# Tuning a minibinder against a putative pre-16S rRNA nuclease

The target was a putative pre-16S rRNA nuclease from the FCB group of bacteria. Its binding site combined helical surfaces with a short strand and an adjoining loop, mixing hydrophobic side chains with polar and charged ones.

Target sequence: MKMNSPGRILGIDYGTKRVGIAVSDPMQIIAQGISTLPNDGTLLKRIGDIISQMSVKEVVIGKPLKLDGKSGESADAVSNFAQRLRNTFHLKVIEWDERFTSTIAHRTQVELGIKKKARRNKENIDKLASQIILQSYLDSPRNS

Starting minibinder, 91 residues long: SEAYRRAARRLEEAAREFERRAEYYRRRLPDNVNAEALIIMGRVYIEELREALESGEKSEEEIRRFLEFVRRKARAILRWLEEEVEEKEAQ

In silico complex, binder last:
Amino acid sequence: MKMNSPGRILGIDYGTKRVGIAVSDPMQIIAQGISTLPNDGTLLKRIGDIISQMSVKEVVIGKPLKLDGKSGESADAVSNFAQRLRNTFHLKVIEWDERFTSTIAHRTQVELGIKKKARRNKENIDKLASQIILQSYLDSPRNS
Amino acid sequence: SEAYRRAARRLEEAAREFERRAEYYRRRLPDNVNAEALIIMGRVYIEELREALESGEKSEEEIRRFLEFVRRKARAILRWLEEEVEEKEAQ
């Protein structure tokens, strides 16, 4: 009997065309990239299926920090989508500030880029990004 | 410090076990991007603690907590990899 499991956390890398999906183990130790979903009218249903099938208890979505001439458009899109998730699924949704990417997650991403010379397809890139976002959250101090 | 020496010994034991088991699973999971990412992450956790031990800047309590953190991550990575190999070979 599995007792007092905090449940899985879903990690999201939200893009305008594609959305990377990762999930944690039930004890919230390790993140795994699981899929890339199209950002179209089926997105919320597909996320809902994952939430139900994997018993997801919490969602983390990466909030990009960009200082370009388009002040905050990507971050605004993430915040809008996070609100849709809250309204639709009634789960806790954390907008994770990517400036706080853990040293471990950042070093892992660099090491993967250094060791991979062949082009990766876009789906693997999106899955990996969502995995890094979720792992950074899992590694952060969450108790007080 | 005795706490630092004990942590260093335990880290190196964990590192050897991680590399041995990770290599076993890697060979059975060719072209698996997620497995590669997890193995690299495990190595990074271990190296971060090794660097902390070498610097000597953290308290003994911080080192003890960091060691338990790293060991927990390494074990979870290895468990995930084991499950992936078992699932693949059941096909």
């Amino acid at each position: 009997m599995k007792m007092n499991s905090p449940g899985r956390i879903l990690g999201i890398d939200y893009g305008t065309k594609r959305v990377g999906i990762a999930v944690s183990d039930p004890m919230q130790i390790i993140a795994q990239g699981i899929s890339t979903l199209p950002n179209d009218g089926t997105l919320l249903k597909r996320i809902g299926d994952i939430i139900s099938q994997m018993s997801v208890k919490e969602v983390v979505i990466g909030k990009p920090l960009k200082l370009d001439g388009k002040s905050g458009e990507s971050a605004d899109a993430v915040s809008n989508f996070a609100q849709r998730l809250r309204n639709t699924f009634h789960l806790k949704v954390i907008e994770w500030d990517e400036r706080f990417t853990s040293t471990i997650a950042h070093r892992t991403q660099v090491e993967l880029g250094i060791k991979k010379k062949a082009r990766r397809n876009k789906e693997n890139i999106d899955k990996l990004a969502s995995q890094i976002i979720l792992q950074s959250y899992l590694d952060s101090p969450r108790n007080s | 410090s005795e706490a630092y020496r004990r942590a260093a010994r335990r880290l190196e034991e964990a590192a050897r076990e991680f590399e041995r088991r990770a290599e076993y699973y890697r060979r059975r999971l060719p072209d698996n991007v997620n497995a590669e990412a997890l193995i690299i992450m495990g190595r990074v956790y271990i190296e971060e603690l090794r660097e902390a031990l070498e610097s000597g800047e953290k308290s003994e309590e911080e080192i003890r907590r960091f060691l338990e953190f790293v060991r927990r991550k390494a074990r979870a990575i290895l468990r995930w990899l084991e499950e992936e190999v078992e699932e693949k070979e059941a096909q």

Nothing here was measured at the bench: the structures and the effects on binding all came from computational prediction.

The binder met the target with its second and third helices. Helix 2 ran along target residues Ile104, Arg107, Thr108 and Leu112, while helix 3 covered target Ile29 and Ile30 and reached Asp139. Each mutant was built from and compared with the reference, the best design so far, and its mutations were carried forward only if it improved on that design.

## Mutant 1

Ala37 to Pro, Leu38 to His and Arg72 to Ser were together predicted to weaken binding. In helix 2, Pro37 still lay against target Leu112, while His38 gained a hydrogen bond to the backbone of target Ala31 and contact with Gln32. However, Ser72 in helix 3 largely let go of target Ile29, and binder Met41 lost its packing against target Thr108. Proline may also have strained the helix, but no single mutation could be blamed.

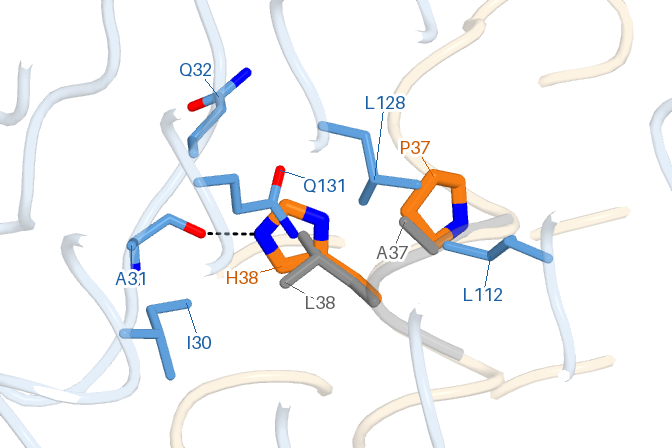
Ala37 to Pro and Leu38 to His, with old side chains in gray, new ones in orange and target residues, including Ala31, Gln32 and Leu112, in blue. Only one of the repeated predictions is pictured each time, with dashes for its possible hydrogen bonds; some don't hold up in repeat predictions, and the text doesn't count them.

## Mutant 2

With Glu36 to Ala, Phe69 to Leu and Ala76 to Asp, computed binding fell sharply, and the binder could not be placed reliably. In the reference, Glu36 had formed a salt bridge with target Lys116, Phe69 had leaned on target Asp139, and Ala76 had nestled against target Ile29 and Ile30. A carboxylate facing those isoleucines was plausibly costly, although it was never tested alone.

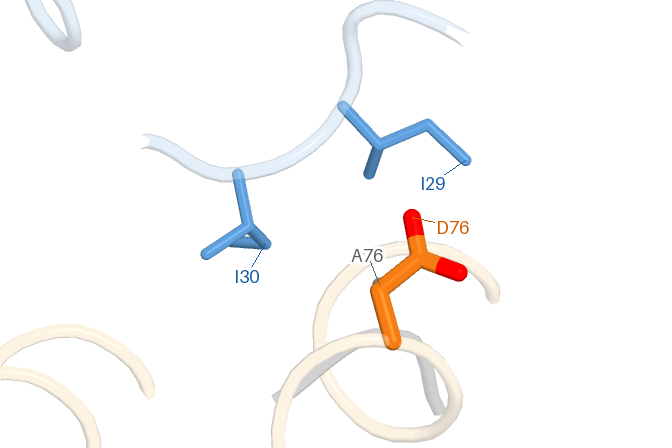
Ala76 to Asp, overlaid on the reference pose beside target Ile29 and Ile30.

## Mutant 3

Phe69 to Leu on its own was predicted to weaken binding. The ring on helix 3 had rested against target Asp139, whereas leucine found no consistent contact. Binder Tyr45 also stopped packing against that aspartate, so the phenylalanine may have helped to organize this corner of the interface. A new contact between binder Trp80 and target Val23 apparently did not compensate.

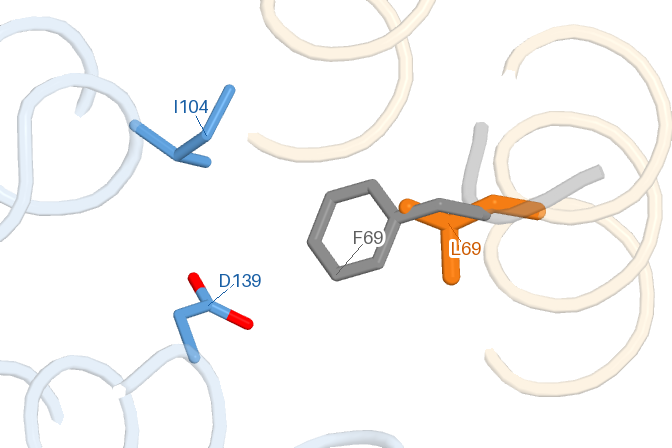
Phe69 to Leu, with target Ile104 and Asp139.

## Mutant 4

Val33 to Leu left computed binding essentially unchanged. The longer side chain on helix 2 kept its contact with target Asn124 and extended to Leu128, and binder Trp80 again reached target Val23. The extra contact brought no clear benefit, so valine stayed.

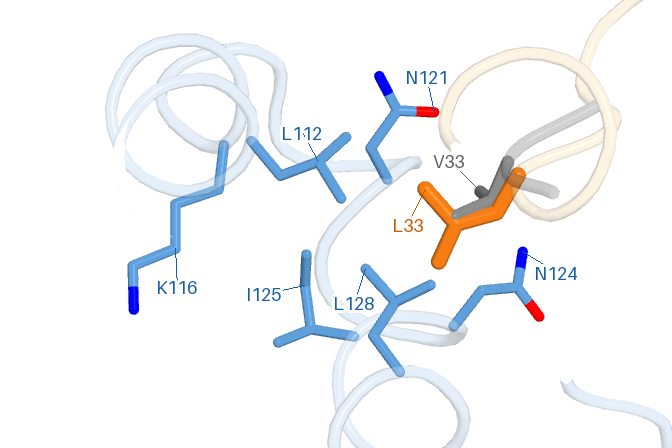
Val33 to Leu among target residues including Asn124 and Leu128.

## Mutant 5

The mutant combining Ile40 to Val, Val44 to Ile and Glu84 to Asn was predicted to bind more tightly. In helix 2, Val40 retained contact with target Thr108, Glu111 and Leu112. Ile44 kept target Ile104 and Arg107 and added Thr108 and Glu111. Position 84 in helix 3 only grazed target Gln32, before and after.

Fuller packing at position 44 was a likely explanation, though the mutations were not separated. All three were carried forward in the new reference.

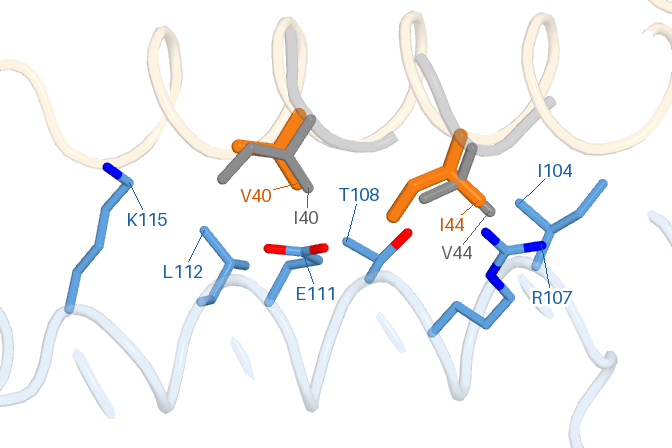
Val44 to Ile and Ile40 to Val, facing target Ile104, Arg107, Thr108, Glu111 and Leu112.

## Mutant 6

Asn34 to Leu, Met41 to Thr and Glu47 to Gln, all in helix 2, were predicted to weaken binding greatly. Leu34 settled against target Gly33, Lys127 and Leu128 but could not replace asparagine's hydrogen bond to the Gly33 backbone. Thr41 lost methionine's contact with target Gln135, while position 47 remained at the fringe of target Arg107. Either loss could have contributed.

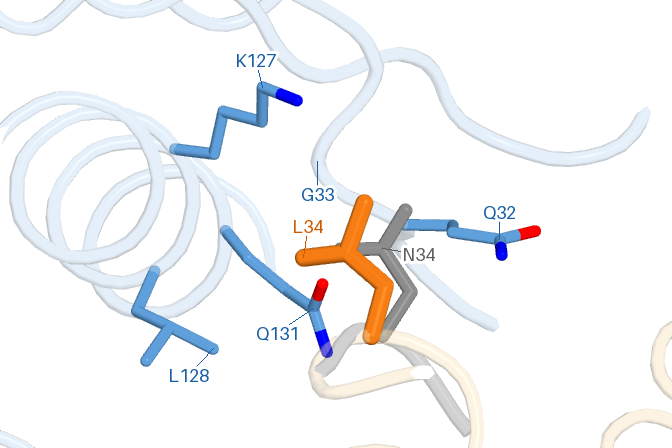
Asn34 to Leu near target Gly33, Lys127 and Leu128.

## Mutant 7

Tyr45 to His sent computed binding steeply down. From helix 2, tyrosine had packed against target Ile104 and Asp139 and hydrogen-bonded to Gln135 and Asp139. Histidine kept only the Ile104 contact, probably because it was too short to reach the polar partners. Packing also loosened between binder Glu48 and target Arg107, and between binder Ile77 and target Ile30.

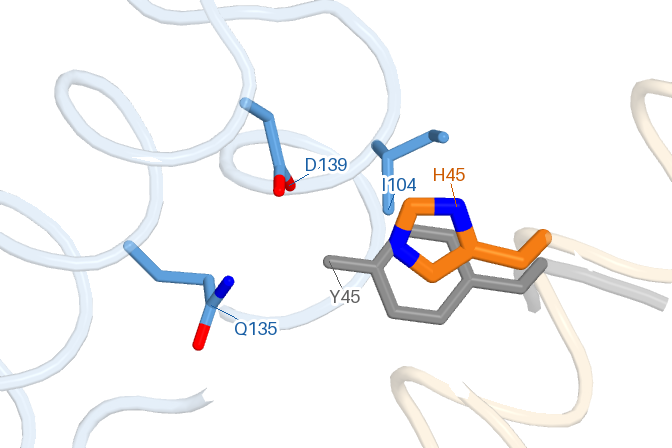
Tyr45 to His, with target Ile104, Gln135 and Asp139.

## Mutant 8

A mutant carrying Asn34 to Leu, Ala37 to Thr and Arg72 to Leu was predicted to bind much more weakly. Leu34 touched target Lys127, but the hydrogen bond to target Gly33 was gone again. Thr37 pressed against target Leu112 and Leu128, which lost contact with binder Val40 and Val33, respectively. Leu72 stayed on target Ile29. Suspicion fell on Leu34, shared with mutant 6, although crowding by threonine was also possible.

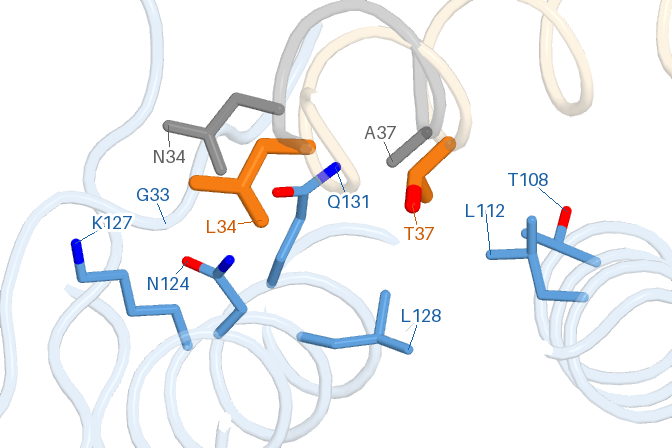
Asn34 to Leu and Ala37 to Thr beside target Gly33, Leu112, Lys127 and Leu128.

## Mutant 9

Lys73 to Leu caused a large drop in computed binding and left no trustworthy pose. This helix 3 lysine had lain against target Ile29, hydrogen-bonded to its backbone and formed a salt bridge with target Asp139. Leucine could offer only hydrocarbon, suggesting that the polar tip helped to anchor the helix.

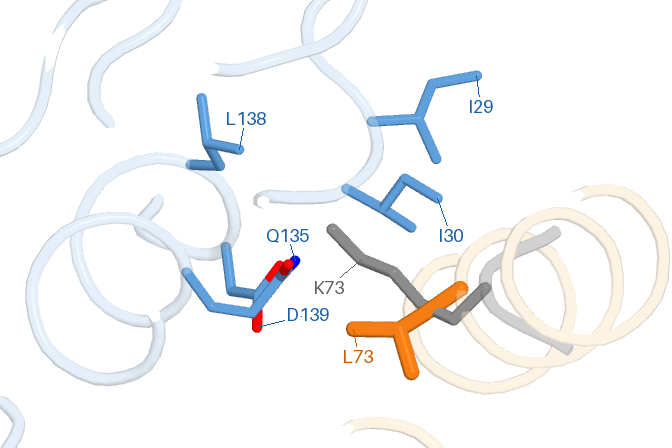
Lys73 to Leu, with target Ile29, Ile30 and Asp139.

## Mutant 10

Leu38 to Ile was predicted to weaken binding substantially. Both versions of this helix 2 residue merely brushed target Ile30, Ala31 and Gln131, so the contacts did not explain the result. Isoleucine's branching close to the backbone may have fitted the helix less well.

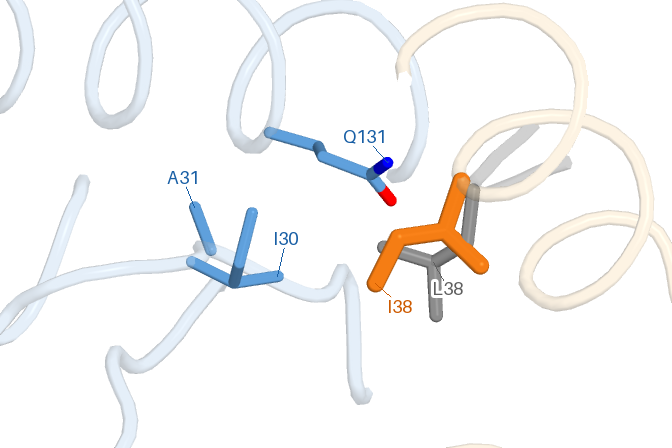
Leu38 to Ile opposite target Ile30, Ala31 and Gln131.

## Mutant 11

After Tyr45 to Leu, Glu47 to Ala and Asn84 to Leu, computed binding went far down, and the binder's placement became uncertain. Glu47 and Asn84 had only skimmed the target, whereas Tyr45 had hydrogen-bonded to target Gln135 and Asp139. Given mutant 7, losing the tyrosine was the likeliest cause, though the other mutations may have added to it.

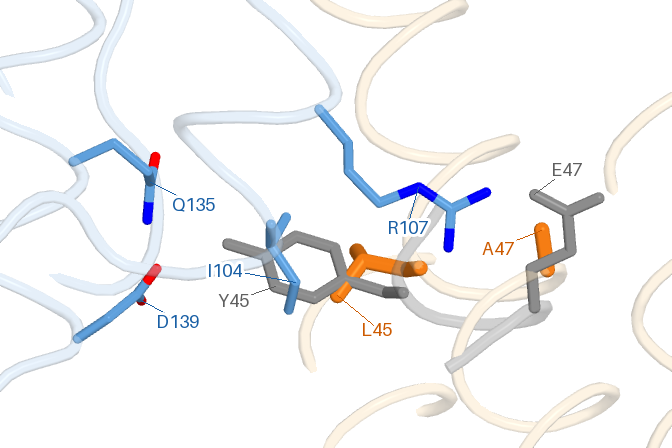
Tyr45 to Leu and Glu47 to Ala, with target Ile104, Arg107, Gln135 and Asp139.

## Mutant 12

Glu47 to Pro was predicted to weaken binding severely, with no dependable bound arrangement. The glutamate had hardly touched target Arg107, so there was little direct contact to lose. More probably, proline, which lacks a backbone amide hydrogen, disrupted helix 2 and the interface residues it carried.

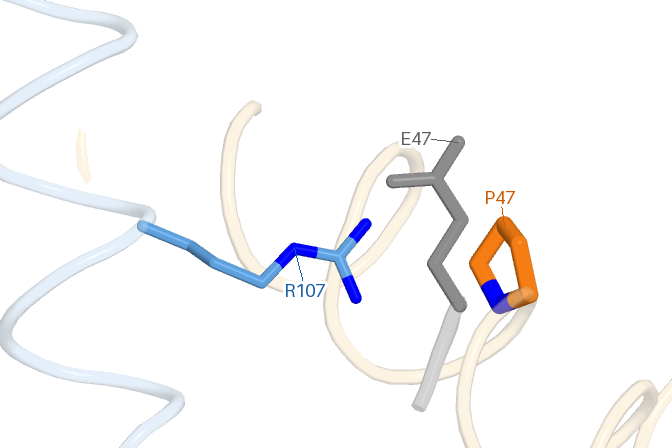
Glu47 to Pro, superimposed on the reference pose next to target Arg107.

## Mutant 13

Ala37 to Arg lowered computed binding. Alanine had made only light contact in the reference, while arginine packed against target Leu112, Asn124 and Leu128 and hydrogen-bonded to the Asn124 backbone. It also brought positive charge close to target Lys127, and binder Val33 lost target Leu128. Repulsion and crowding may have outweighed the gains.

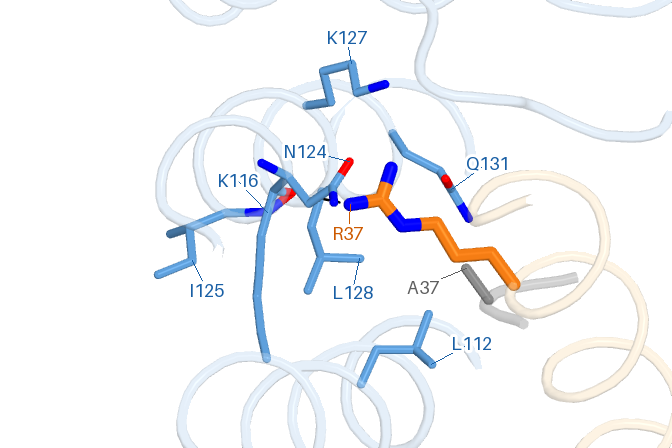
Ala37 to Arg amid target Leu112, Asn124, Lys127 and Leu128.

## Mutant 14

Ala37 to Ser made no appreciable difference to predicted binding. Serine touched target Leu112 and hydrogen-bonded to target Gln131, while binder Val33 again lost target Leu128. A small polar residue seemed to be tolerated without offering an advantage, and the reference kept alanine.

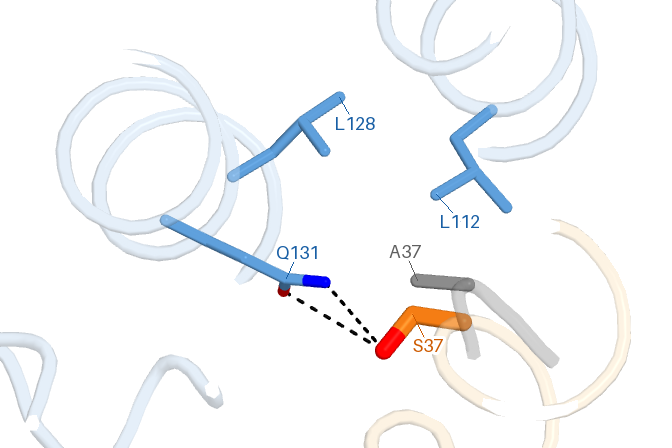
Ala37 to Ser, with target Leu112, Leu128 and Gln131.

## Mutant 15

With Met41 to Gly, the design was predicted to bind far more weakly. Methionine had reached target Gln135, whereas glycine made only glancing contact with target Ile104 and Thr108. Removing the side chain probably left a gap and made helix 2 more flexible, costs that a new hydrogen bond from binder Asn34 to target Gln131 could not offset.

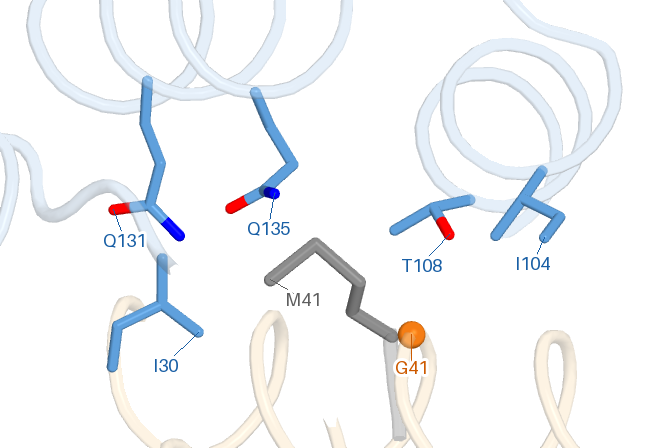
Met41 to Gly across from target Ile104, Thr108, Gln131 and Gln135.

## Mutant 16

Lys73 to Gln was predicted to weaken binding. Glutamine preserved the hydrogen bond to the backbone of target Ile29 but gave up the packing there and the salt bridge to target Asp139. The penalty was milder than with leucine, suggesting that both hydrogen bonding and positive charge contributed.

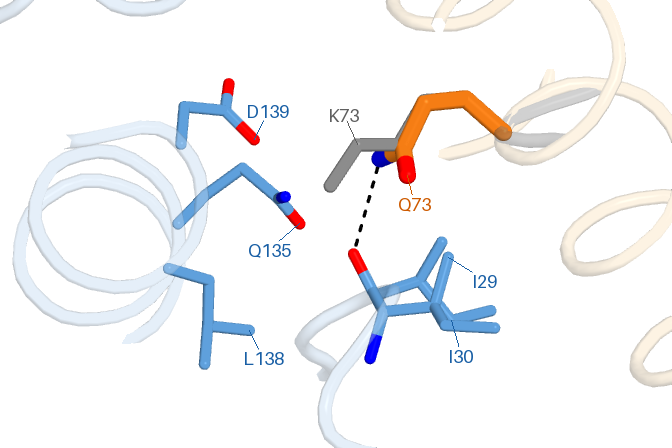
Lys73 to Gln near target Ile29, Ile30 and Asp139.

## Mutant 17

Leu38 to Phe was predicted to strengthen binding. Where leucine had scarcely reached the target, the ring packed against target Ile30, Ala31 and Gln32, apparently filling spare room beside the strand. Binder Glu48 also gained contact with target Thr103, while binder Asn34 and Ile77 ceased packing against target Gln32 and Ile30, respectively. This mutant became the reference.

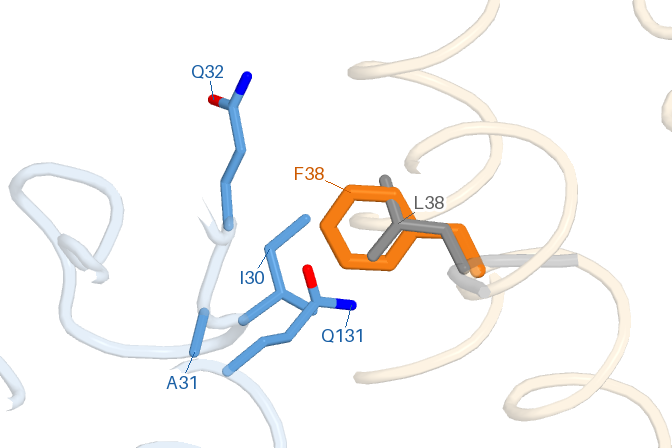
Leu38 to Phe, with target Ile30, Ala31, Gln32 and Gln131.

## The final design

Mutant 17 was the best design overall and was predicted to bind far more tightly than the starting minibinder. It carried Leu38 to Phe, Ile40 to Val, Val44 to Ile and Glu84 to Asn.

Final sequence: SEAYRRAARRLEEAAREFERRAEYYRRRLPDNVNAEAFIVMGRIYIEELREALESGEKSEEEIRRFLEFVRRKARAILRWLEENVEEKEAQ

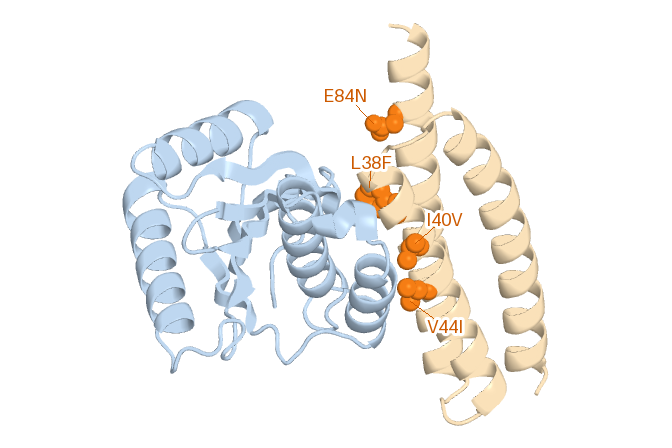
The whole final complex, with the target in pale blue, the binder in pale orange and side chains that differ from the start as orange spheres.

## What this target wants from a binder

The predictions favored polar anchors surrounded by close packing. Binder Tyr45 supplied a ring for target Ile104 and a hydroxyl for Gln135 and Asp139, while binder Lys73 linked that aspartate to the backbone of target Ile29. Binder Asn34, hydrogen-bonded to the target strand, also looked worth keeping, although it was only changed alongside other residues.

For packing, the predictions favored phenylalanine at binder positions 38 and 69 and methionine's long side chain at 41. Val40 and Ile44 suited the target's helical surface, though they were introduced only as part of a group. Small residues seemed the best fit at 37 and, less certainly, at 76.

The predictions argued against shortening the anchors, placing proline or glycine in helix 2, and using isoleucine at 38. Positive charge near target Lys127 and negative charge against target Ile29 and Ile30 also appeared best avoided.